The target was the DUF1905 domain-containing protein from Pseudolysinimonas kribbensis.

Target sequence: MTASYAFEAELYRWASRREKWLFVSLPADVSEEIGELPAPPRGFESLRVDVTLGASTWRTSIFPGGDGRYTMPVKRAVYEKEGVDEGDTARVSIRLLDVG

Starting nanobody (VHH), numbered sequentially along the chain: QVQLVESGGGLVQAGGSLRLSCAASGSIDDDEDMGWYRQAPGKQRELVAAIGIDEFPWYADSVKGRFTLSRDNAKNTVYLQMNSLKPEDTAVYYCNVTGEKRYWGQGTQVTVSS

Modelled complex:
């Protein structure tokens, strides 16, 4: 079955000295559900997703965080187009590509 | 088709540094992540650092601030600079390319002695 999730998440700046990188963390319950899917790779590995945020749809990856939550980058082209920034909350929809 | 060759592992004392390299043969699309995973004995493999589709350098919380991932696109090579190494960083480190298929290197051992 296709695994899709929708949630609200706050954009945060990855602690970087050089460039502005924005991320969202997937909610813990969504992250736990994704980690239990029969198709995910061994361990807590990155997964490819199709993402919708506002009027933007693109493909990216989600990465395992140290707190059991997946994190997802929001590329500059998207956050500039959608007018969202660090500290804003956005509604995000994802569809996992590498599962059933 | 991609083949990955890791190098740079070894034995180092706590507080020391190592630099891992992963050279890819063949073409890597811009839509693929490159990065490093590690696996300690008896533990699950974990993602350490990756440079993603948008060239974001992502790091696991346990290594943030100590490890730096960089990429040399002319050489199809990613590097993991590991500073302030701790015994808990001891593991086999695997290079990975993730797209529609996943490609793995054979792994390089990093051992950090106290």
């Amino acid at each position: 079955m296709t695994a899709s999730y929708a949630f609200e998440a706050e954009l945060y700046r990855w602690a970087s000295r050089r460039e502005k990188w924005l991320f969202v963390s997937l909610p813990a319950d969504v992250s736990e559900e994704i980690g239990e899917l029969p198709a995910p790779p061994r361990g807590f590995e990155s997964l490819r997703v199709d993402v919708t945020l506002g009027a933007s749809t693109w493909r990216t990856s989600i990465f395992p965080g140290g707190d059991g939550r997946y994190t997802m980058p929001v590329k500059r082209a998207v956050y500039e187009k959608e007018g969202v920034d660090e500290g804003d909350t956005a509604r995000v929809s994802i569809r996992l590509l590498d599962v059933g | 088709q991609v083949q990955l060759v890791e190098s740079g592992g070894g034995l180092v004392q706590a507080g020391g540094s190592l630099r891992l390299s992963c050279a890819a043969s063949g073409s890597i699309d811009d839509d693929e992540d490159m990065g490093w995973y590690r696996q300690a004995p008896g533990k699950q493999r974990e993602l350490v650092a990756a440079i993603g589709i948008d060239e974001f350098p992502w790091y696991a919380d346990s290594v943030k601030g100590r490890f730096t991932l960089s990429r040399d696109n002319a050489k199809n090579t990613v590097y993991l600079q590991m500073n302030s190494l701790k015994p808990e960083d001891t593991a086999v480190y695997y290079c990975n390319v993730t797209g529609e298929k996943r490609y793995w290197g054979q792994g390089t051992q990093v051992t950090v002695s106290s």

All structures and outcomes here were predicted by computation, and none was measured.

The first trial was Phe56Trp, and the modeled complex suggested that it loosened binding relative to the starting design. In the binder's CDR2, Phe56 had rested against target Trp21, Phe23 and Pro73. The tryptophan variant could not be placed reliably, so its contacts were unknown, but the larger ring may have fitted this hydrophobic patch poorly.

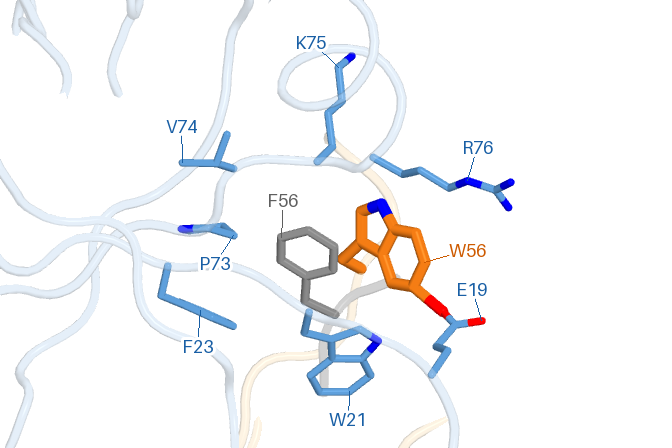
Phe56Trp is shown with the old side chain in gray, the new one in orange and target residues, including Trp21, Phe23 and Pro73, in blue. Dashes in these pictures mark polar contacts in a single prediction; a bond that most other predictions lack is treated as absent in the text.

The binder bearing Trp58Ser was predicted to stick to the target less well than the working design, still the starting sequence. Trp58 in CDR2 had lain against target Trp14, Phe23, Phe63 and Pro64 and hydrogen-bonded to Thr71. No dependable arrangement emerged with serine, which was probably too small to cover that nonpolar surface.

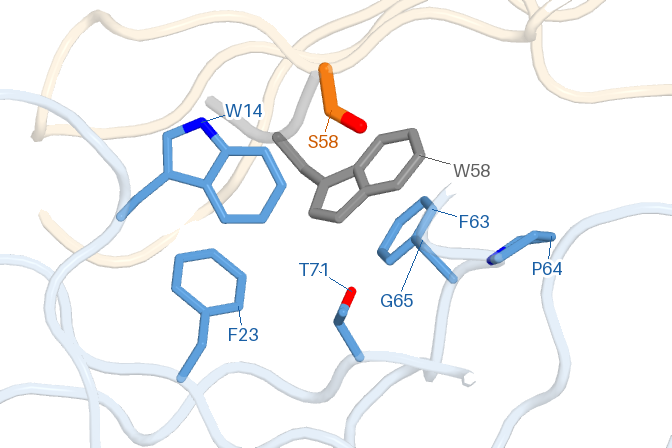
Trp58Ser is shown beside target Trp14, Phe23, Phe63, Pro64 and Thr71.

For Arg102Ile, the call was that predicted binding went down. Arg102 in CDR3 had formed a salt bridge with target Glu45 and a hydrogen bond to the backbone of Ser46. An isoleucine side chain can do neither, a plausible reason for the decline, although the variant's position on the target was uncertain.

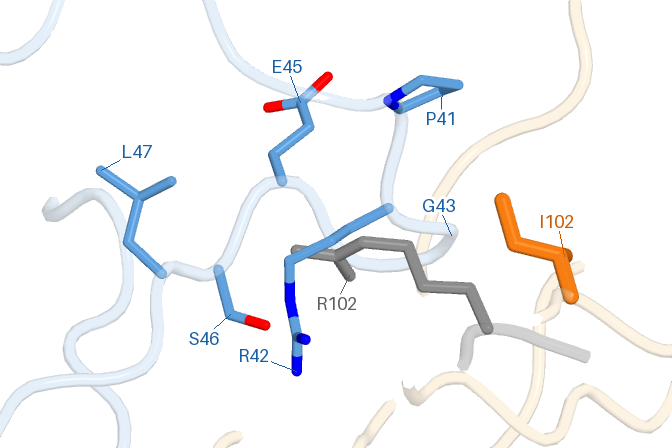
Arg102Ile is shown near target Arg42, Glu45 and Ser46.

With Pro57Ile included, the binder was expected to outbind the working design, and the replacement was kept. Pro57 in CDR2 had leaned on target Trp21, whereas isoleucine only grazed Arg17. Binder Trp58 also lost its contacts with target Phe23 and Thr71, and binder Trp104 came away from target Glu45. These contacts did not explain the gain, though removing proline's backbone constraint may have let the loop settle differently.

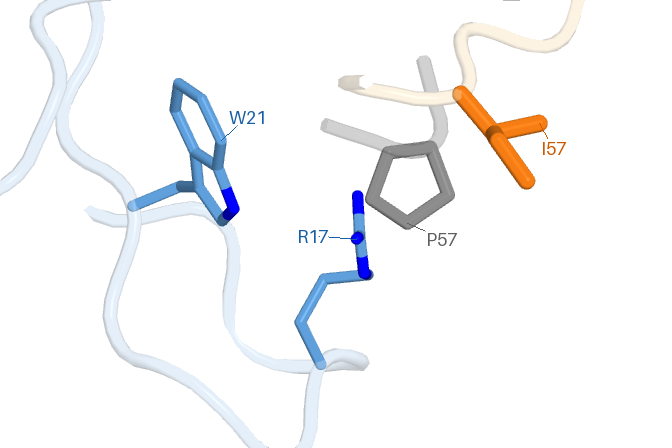
Pro57Ile is shown with target Arg17 and Trp21.

When the binder carried Arg102Gln, its computed affinity fell below the new working design's. Glutamine held no lasting contact in place of arginine's bonds to target Glu45 and Ser46. Elsewhere, binder Trp58 gained a hydrogen bond to the backbone of target Pro64, while binder Leu47 and Lys64 lost contact with target Pro64 and Trp14, respectively. With both a nonpolar and a neutral polar residue falling short, arginine's charge and reach seemed to matter.

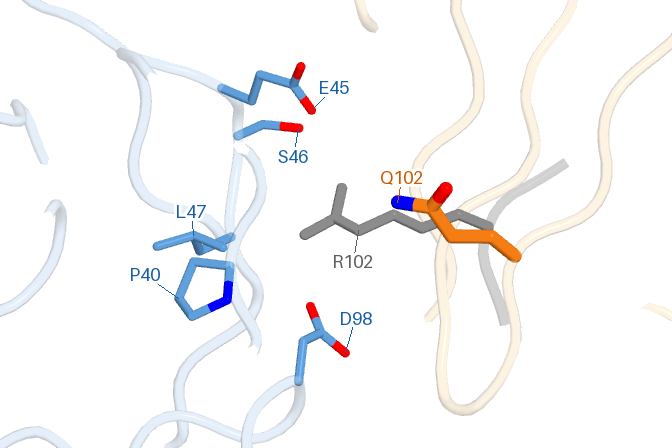
Arg102Gln is shown near target Glu45, Ser46 and Asp98.

From what the model said, Asp31Phe likely had little effect on binding, and it was not adopted. Asp31 in CDR1 had made a salt bridge with target Arg59 and, through its backbone, a hydrogen bond to Arg48. Phenylalanine found no consistent partner, but neighboring binder Glu32 formed salt bridges with both arginines, which may have offset the loss.

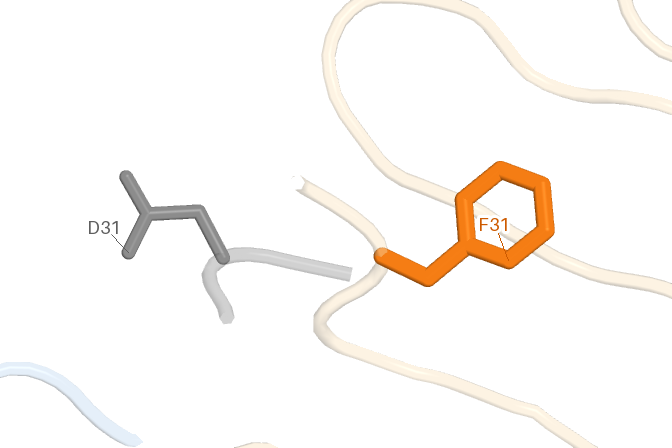
Asp31Phe is shown with the old binder laid onto the new pose and no target residue close enough to draw.

The modeled complex for Trp58His pointed to looser binding than the working design's. By this stage binder Trp58 lay against target Phe63 and Pro64. Histidine kept only the Phe63 contact, and binder Leu47 also lost touch with Pro64. The smaller, more polar ring appeared to be a poor substitute for an indole on this surface.

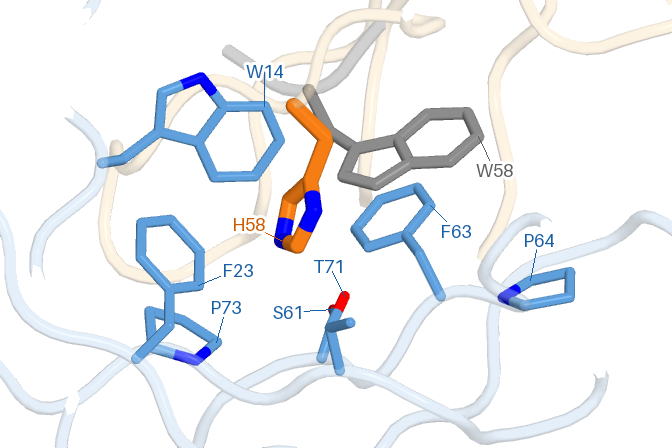
Trp58His is shown among target Trp14, Phe23, Phe63 and Pro64.

The binder bearing Asp31Tyr was predicted to stick about as well as the working design, which stayed unchanged. Tyrosine gave up the bonds to target Arg48 and Arg59 without settling against anything else, and binder Glu32 again paired with both. The repetition suggested that either CDR1 carboxylate could serve this basic patch.

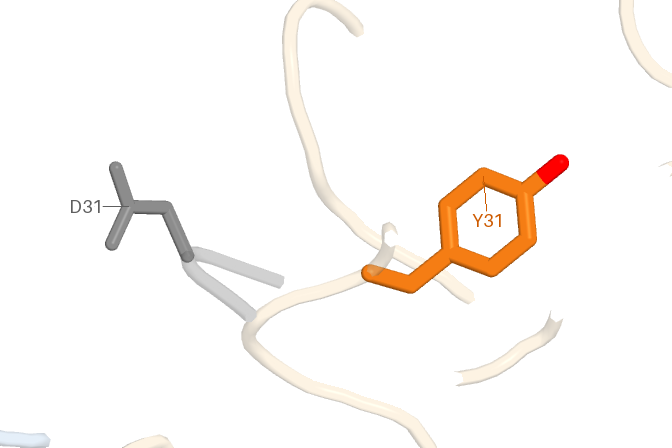
Asp31Tyr is shown with the old binder overlaid on the new pose, without any target residue near enough to appear.

The prediction for Asp33Glu was that binding stayed flat, so aspartate remained. Asp33 in CDR1 had hydrogen-bonded to target Ser46 and Ser61, and glutamate reached the same pair. The site apparently accommodated the longer side chain without profiting from it.

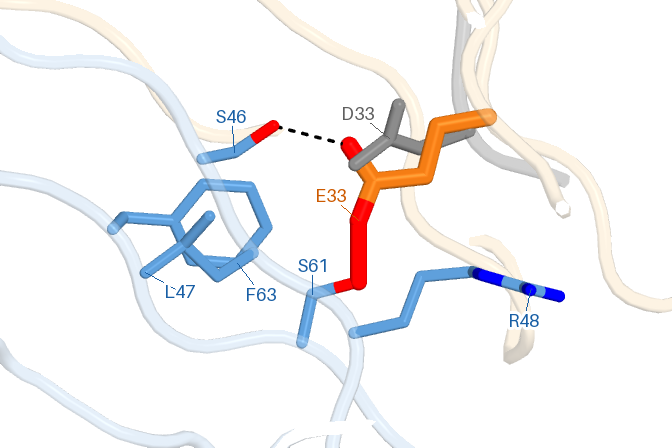
Asp33Glu is shown with target Ser46, Arg48 and Ser61.

With Asp33Thr in place, the binder was expected to track the working design closely, and the replacement was left out. Threonine kept the hydrogen bond to target Ser61 but lost the one to Ser46, while the backbone of binder Ile53 gained a bond to Ser61. In this background, hydrogen bonding at position 33 seemed sufficient without a negative charge.

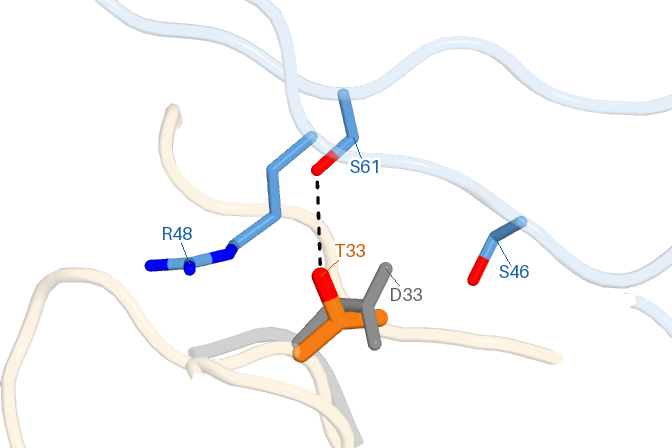
Asp33Thr is shown beside target Ser46, Arg48 and Ser61.

When the binder carried Phe56Lys, its predicted affinity fell sharply. In the working design, Phe56 had nestled among target Trp14, Trp21 and Phe23. The lysine variant gave no trustworthy complex to inspect, but trading a flat nonpolar ring for a flexible, charged chain probably sacrificed that aromatic packing.

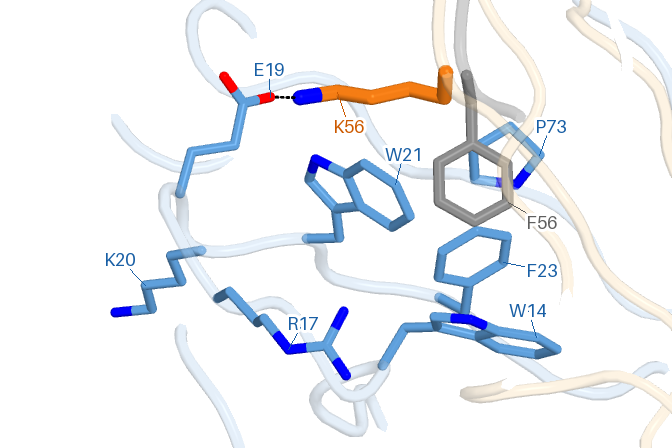
Phe56Lys is shown among target Trp14, Trp21, Phe23 and Pro73.

According to the model, Trp58Ile likely diminished binding. Where tryptophan had met target Phe63 and Pro64, isoleucine touched Trp14, Phe23, Phe63 and Thr71, and binder Trp104 returned to target Glu45. However, binder Phe56 lost target Trp14, and binder Asp31 lost its backbone bond to target Arg48. The contacts gave no clear explanation, but hydrophobic character alone seemed unable to replace the broad indole.

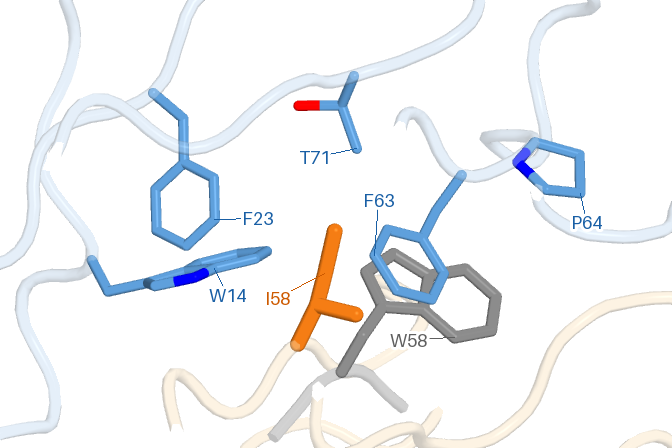
Trp58Ile is shown with target Trp14, Phe23, Phe63, Pro64 and Thr71.

The modeled complex suggested that Ala50Trp greatly loosened binding relative to the working design. Ala50 in CDR2 had made only faint contact with target Phe63. The variant's placement was too uncertain to read, but a bulky indole may have crowded a spot with room for only a small side chain.

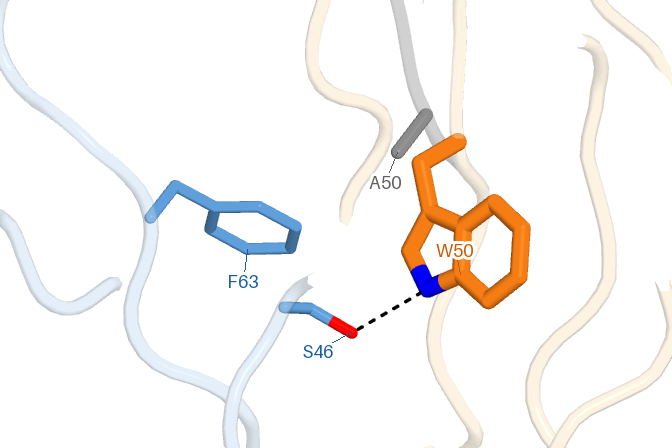
Ala50Trp is shown with target Ser46 and Phe63.

The binder bearing Ile53Val was predicted to stick about as well as the working design, and isoleucine was retained. Both residues at this CDR2 position sat against target Arg48, Arg59 and Thr60, with valine adding a hydrogen bond from its backbone to Ser61. The extra carbon of isoleucine appeared dispensable.

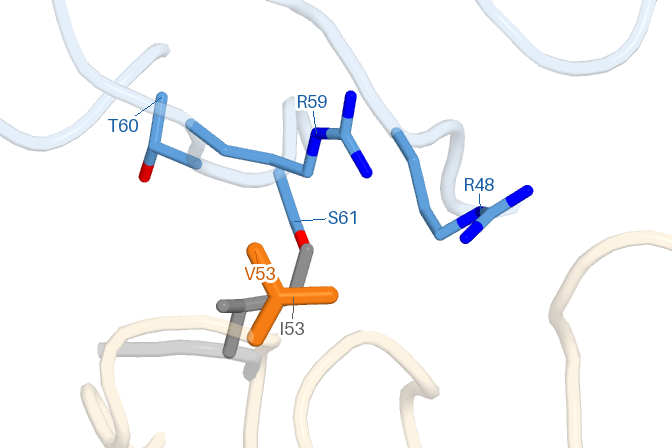
Ile53Val is shown alongside target Arg48, Arg59, Thr60 and Ser61.

For Gly52Thr, the call was a large rise in predicted binding, and this variant became the working design. Gly52 in CDR2 had only brushed target Ser61 and Phe63, and threonine merely skimmed Phe63, so the larger changes lay elsewhere. Binder Asp33 gained a salt bridge with target Arg48. In the binder's framework, Glu46 came against target Phe44, and Leu47 made a backbone-to-backbone hydrogen bond with that same residue.

In exchange, binder Asp33, Leu47 and Ile53 lost contacts with target Ser46, Pro64 and Arg48, respectively. Replacing flexible glycine with a branched residue may have restrained CDR2 and shifted how the whole binder sat.

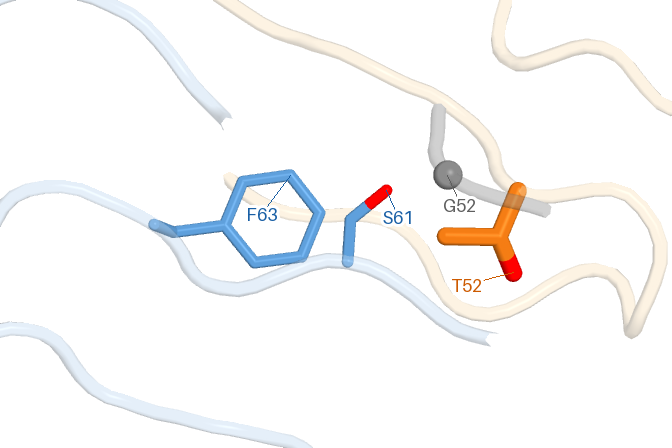
Gly52Thr is shown with target Ser61 and Phe63.

With Thr98Arg included, the binder was expected to fall far short of the working design. Thr98 in CDR3 had rested on target Arg48. Arginine instead formed a salt bridge with target Asp98 and a hydrogen bond to the backbone of target Ser46. Although binder Phe56, Gly99 and Arg102 picked up contacts, binder Asp33 and Asp54 lost their salt bridges to target Arg48 and Lys75, respectively, and binder Tyr37 lost its bond to the Ser46 backbone. A long, positive side chain beside target Arg48 probably disrupted more of this polar network than it added.

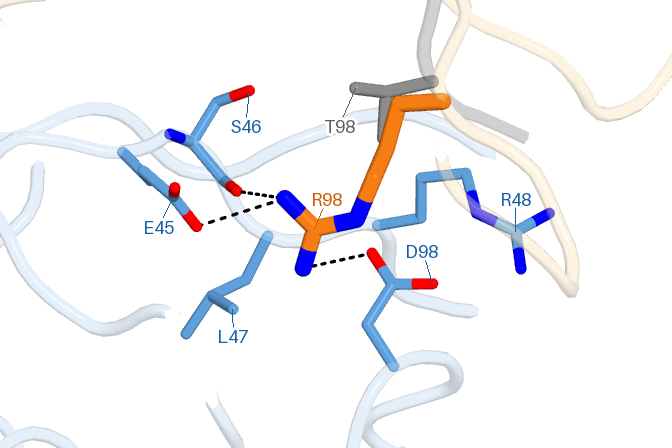
Thr98Arg is shown near target Ser46, Arg48 and Asp98.

When the binder carried Trp58Tyr, its computed affinity fell. In the working design, Trp58 had spanned target Trp14, Phe63 and Pro64. Tyrosine held the last two and added a hydrogen bond to the Pro64 backbone, but lost Trp14. Since serine, histidine and isoleucine had also fared worse, the breadth of the indole seemed the likeliest requirement.

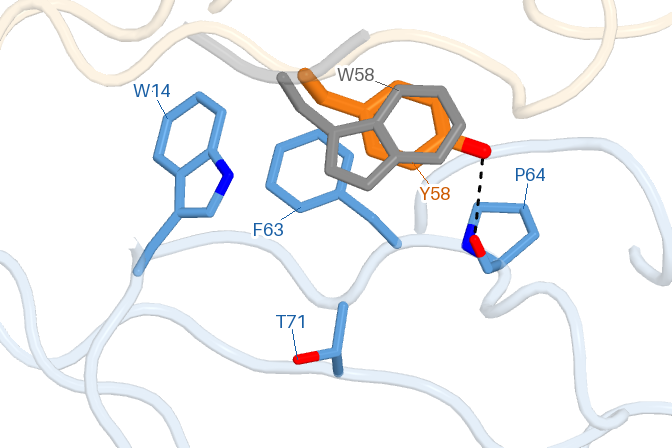
Trp58Tyr is shown with target Trp14, Phe63, Pro64 and Thr71.

The best design overall carried Pro57Ile + Gly52Thr. It was predicted to bind far better than the starting nanobody, with moderate confidence in its modeled interface.

Final sequence: QVQLVESGGGLVQAGGSLRLSCAASGSIDDDEDMGWYRQAPGKQRELVAAITIDEFIWYADSVKGRFTLSRDNAKNTVYLQMNSLKPEDTAVYYCNVTGEKRYWGQGTQVTVSS

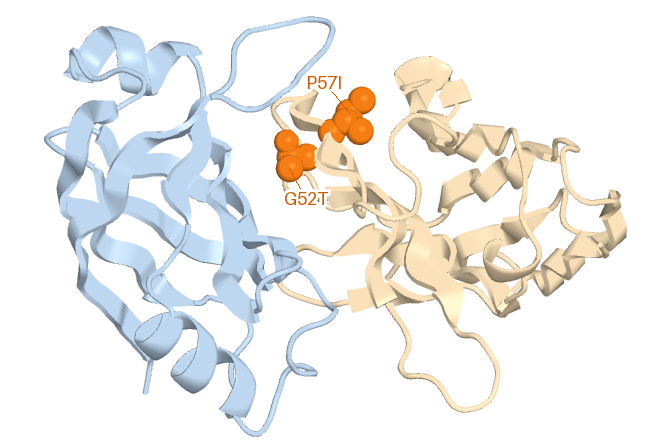
The final complex is shown with the target in pale blue, the binder in pale orange and the side chains from Pro57Ile + Gly52Thr as orange spheres.

Taken together, the predictions favored phenylalanine at binder position 56 and tryptophan at 58, covering the nonpolar surface formed by target Trp14, Trp21, Phe63, Pro64 and Pro73. They also favored arginine at binder position 102 to engage target Glu45 and the Ser46 backbone. Binder Thr52 and Ile57 were preferred despite scant direct contact, perhaps for their effect on the shape of CDR2. In the final model, binder Asp31, Asp33 and Asp54 supplied acidic partners for target Arg48, Arg59 and Lys75, while framework Tyr37, Gln44, Glu46 and Leu47 lined the target loop from Phe44 to Ser46. Binder positions 31, 33 and 53 tolerated the replacements tried, though all of those preceded Gly52Thr. The predictions weighed most heavily against lysine at binder position 56, tryptophan at 50 and arginine at 98, and also against a larger ring at 56, a smaller side chain at 58 or an uncharged one at 102.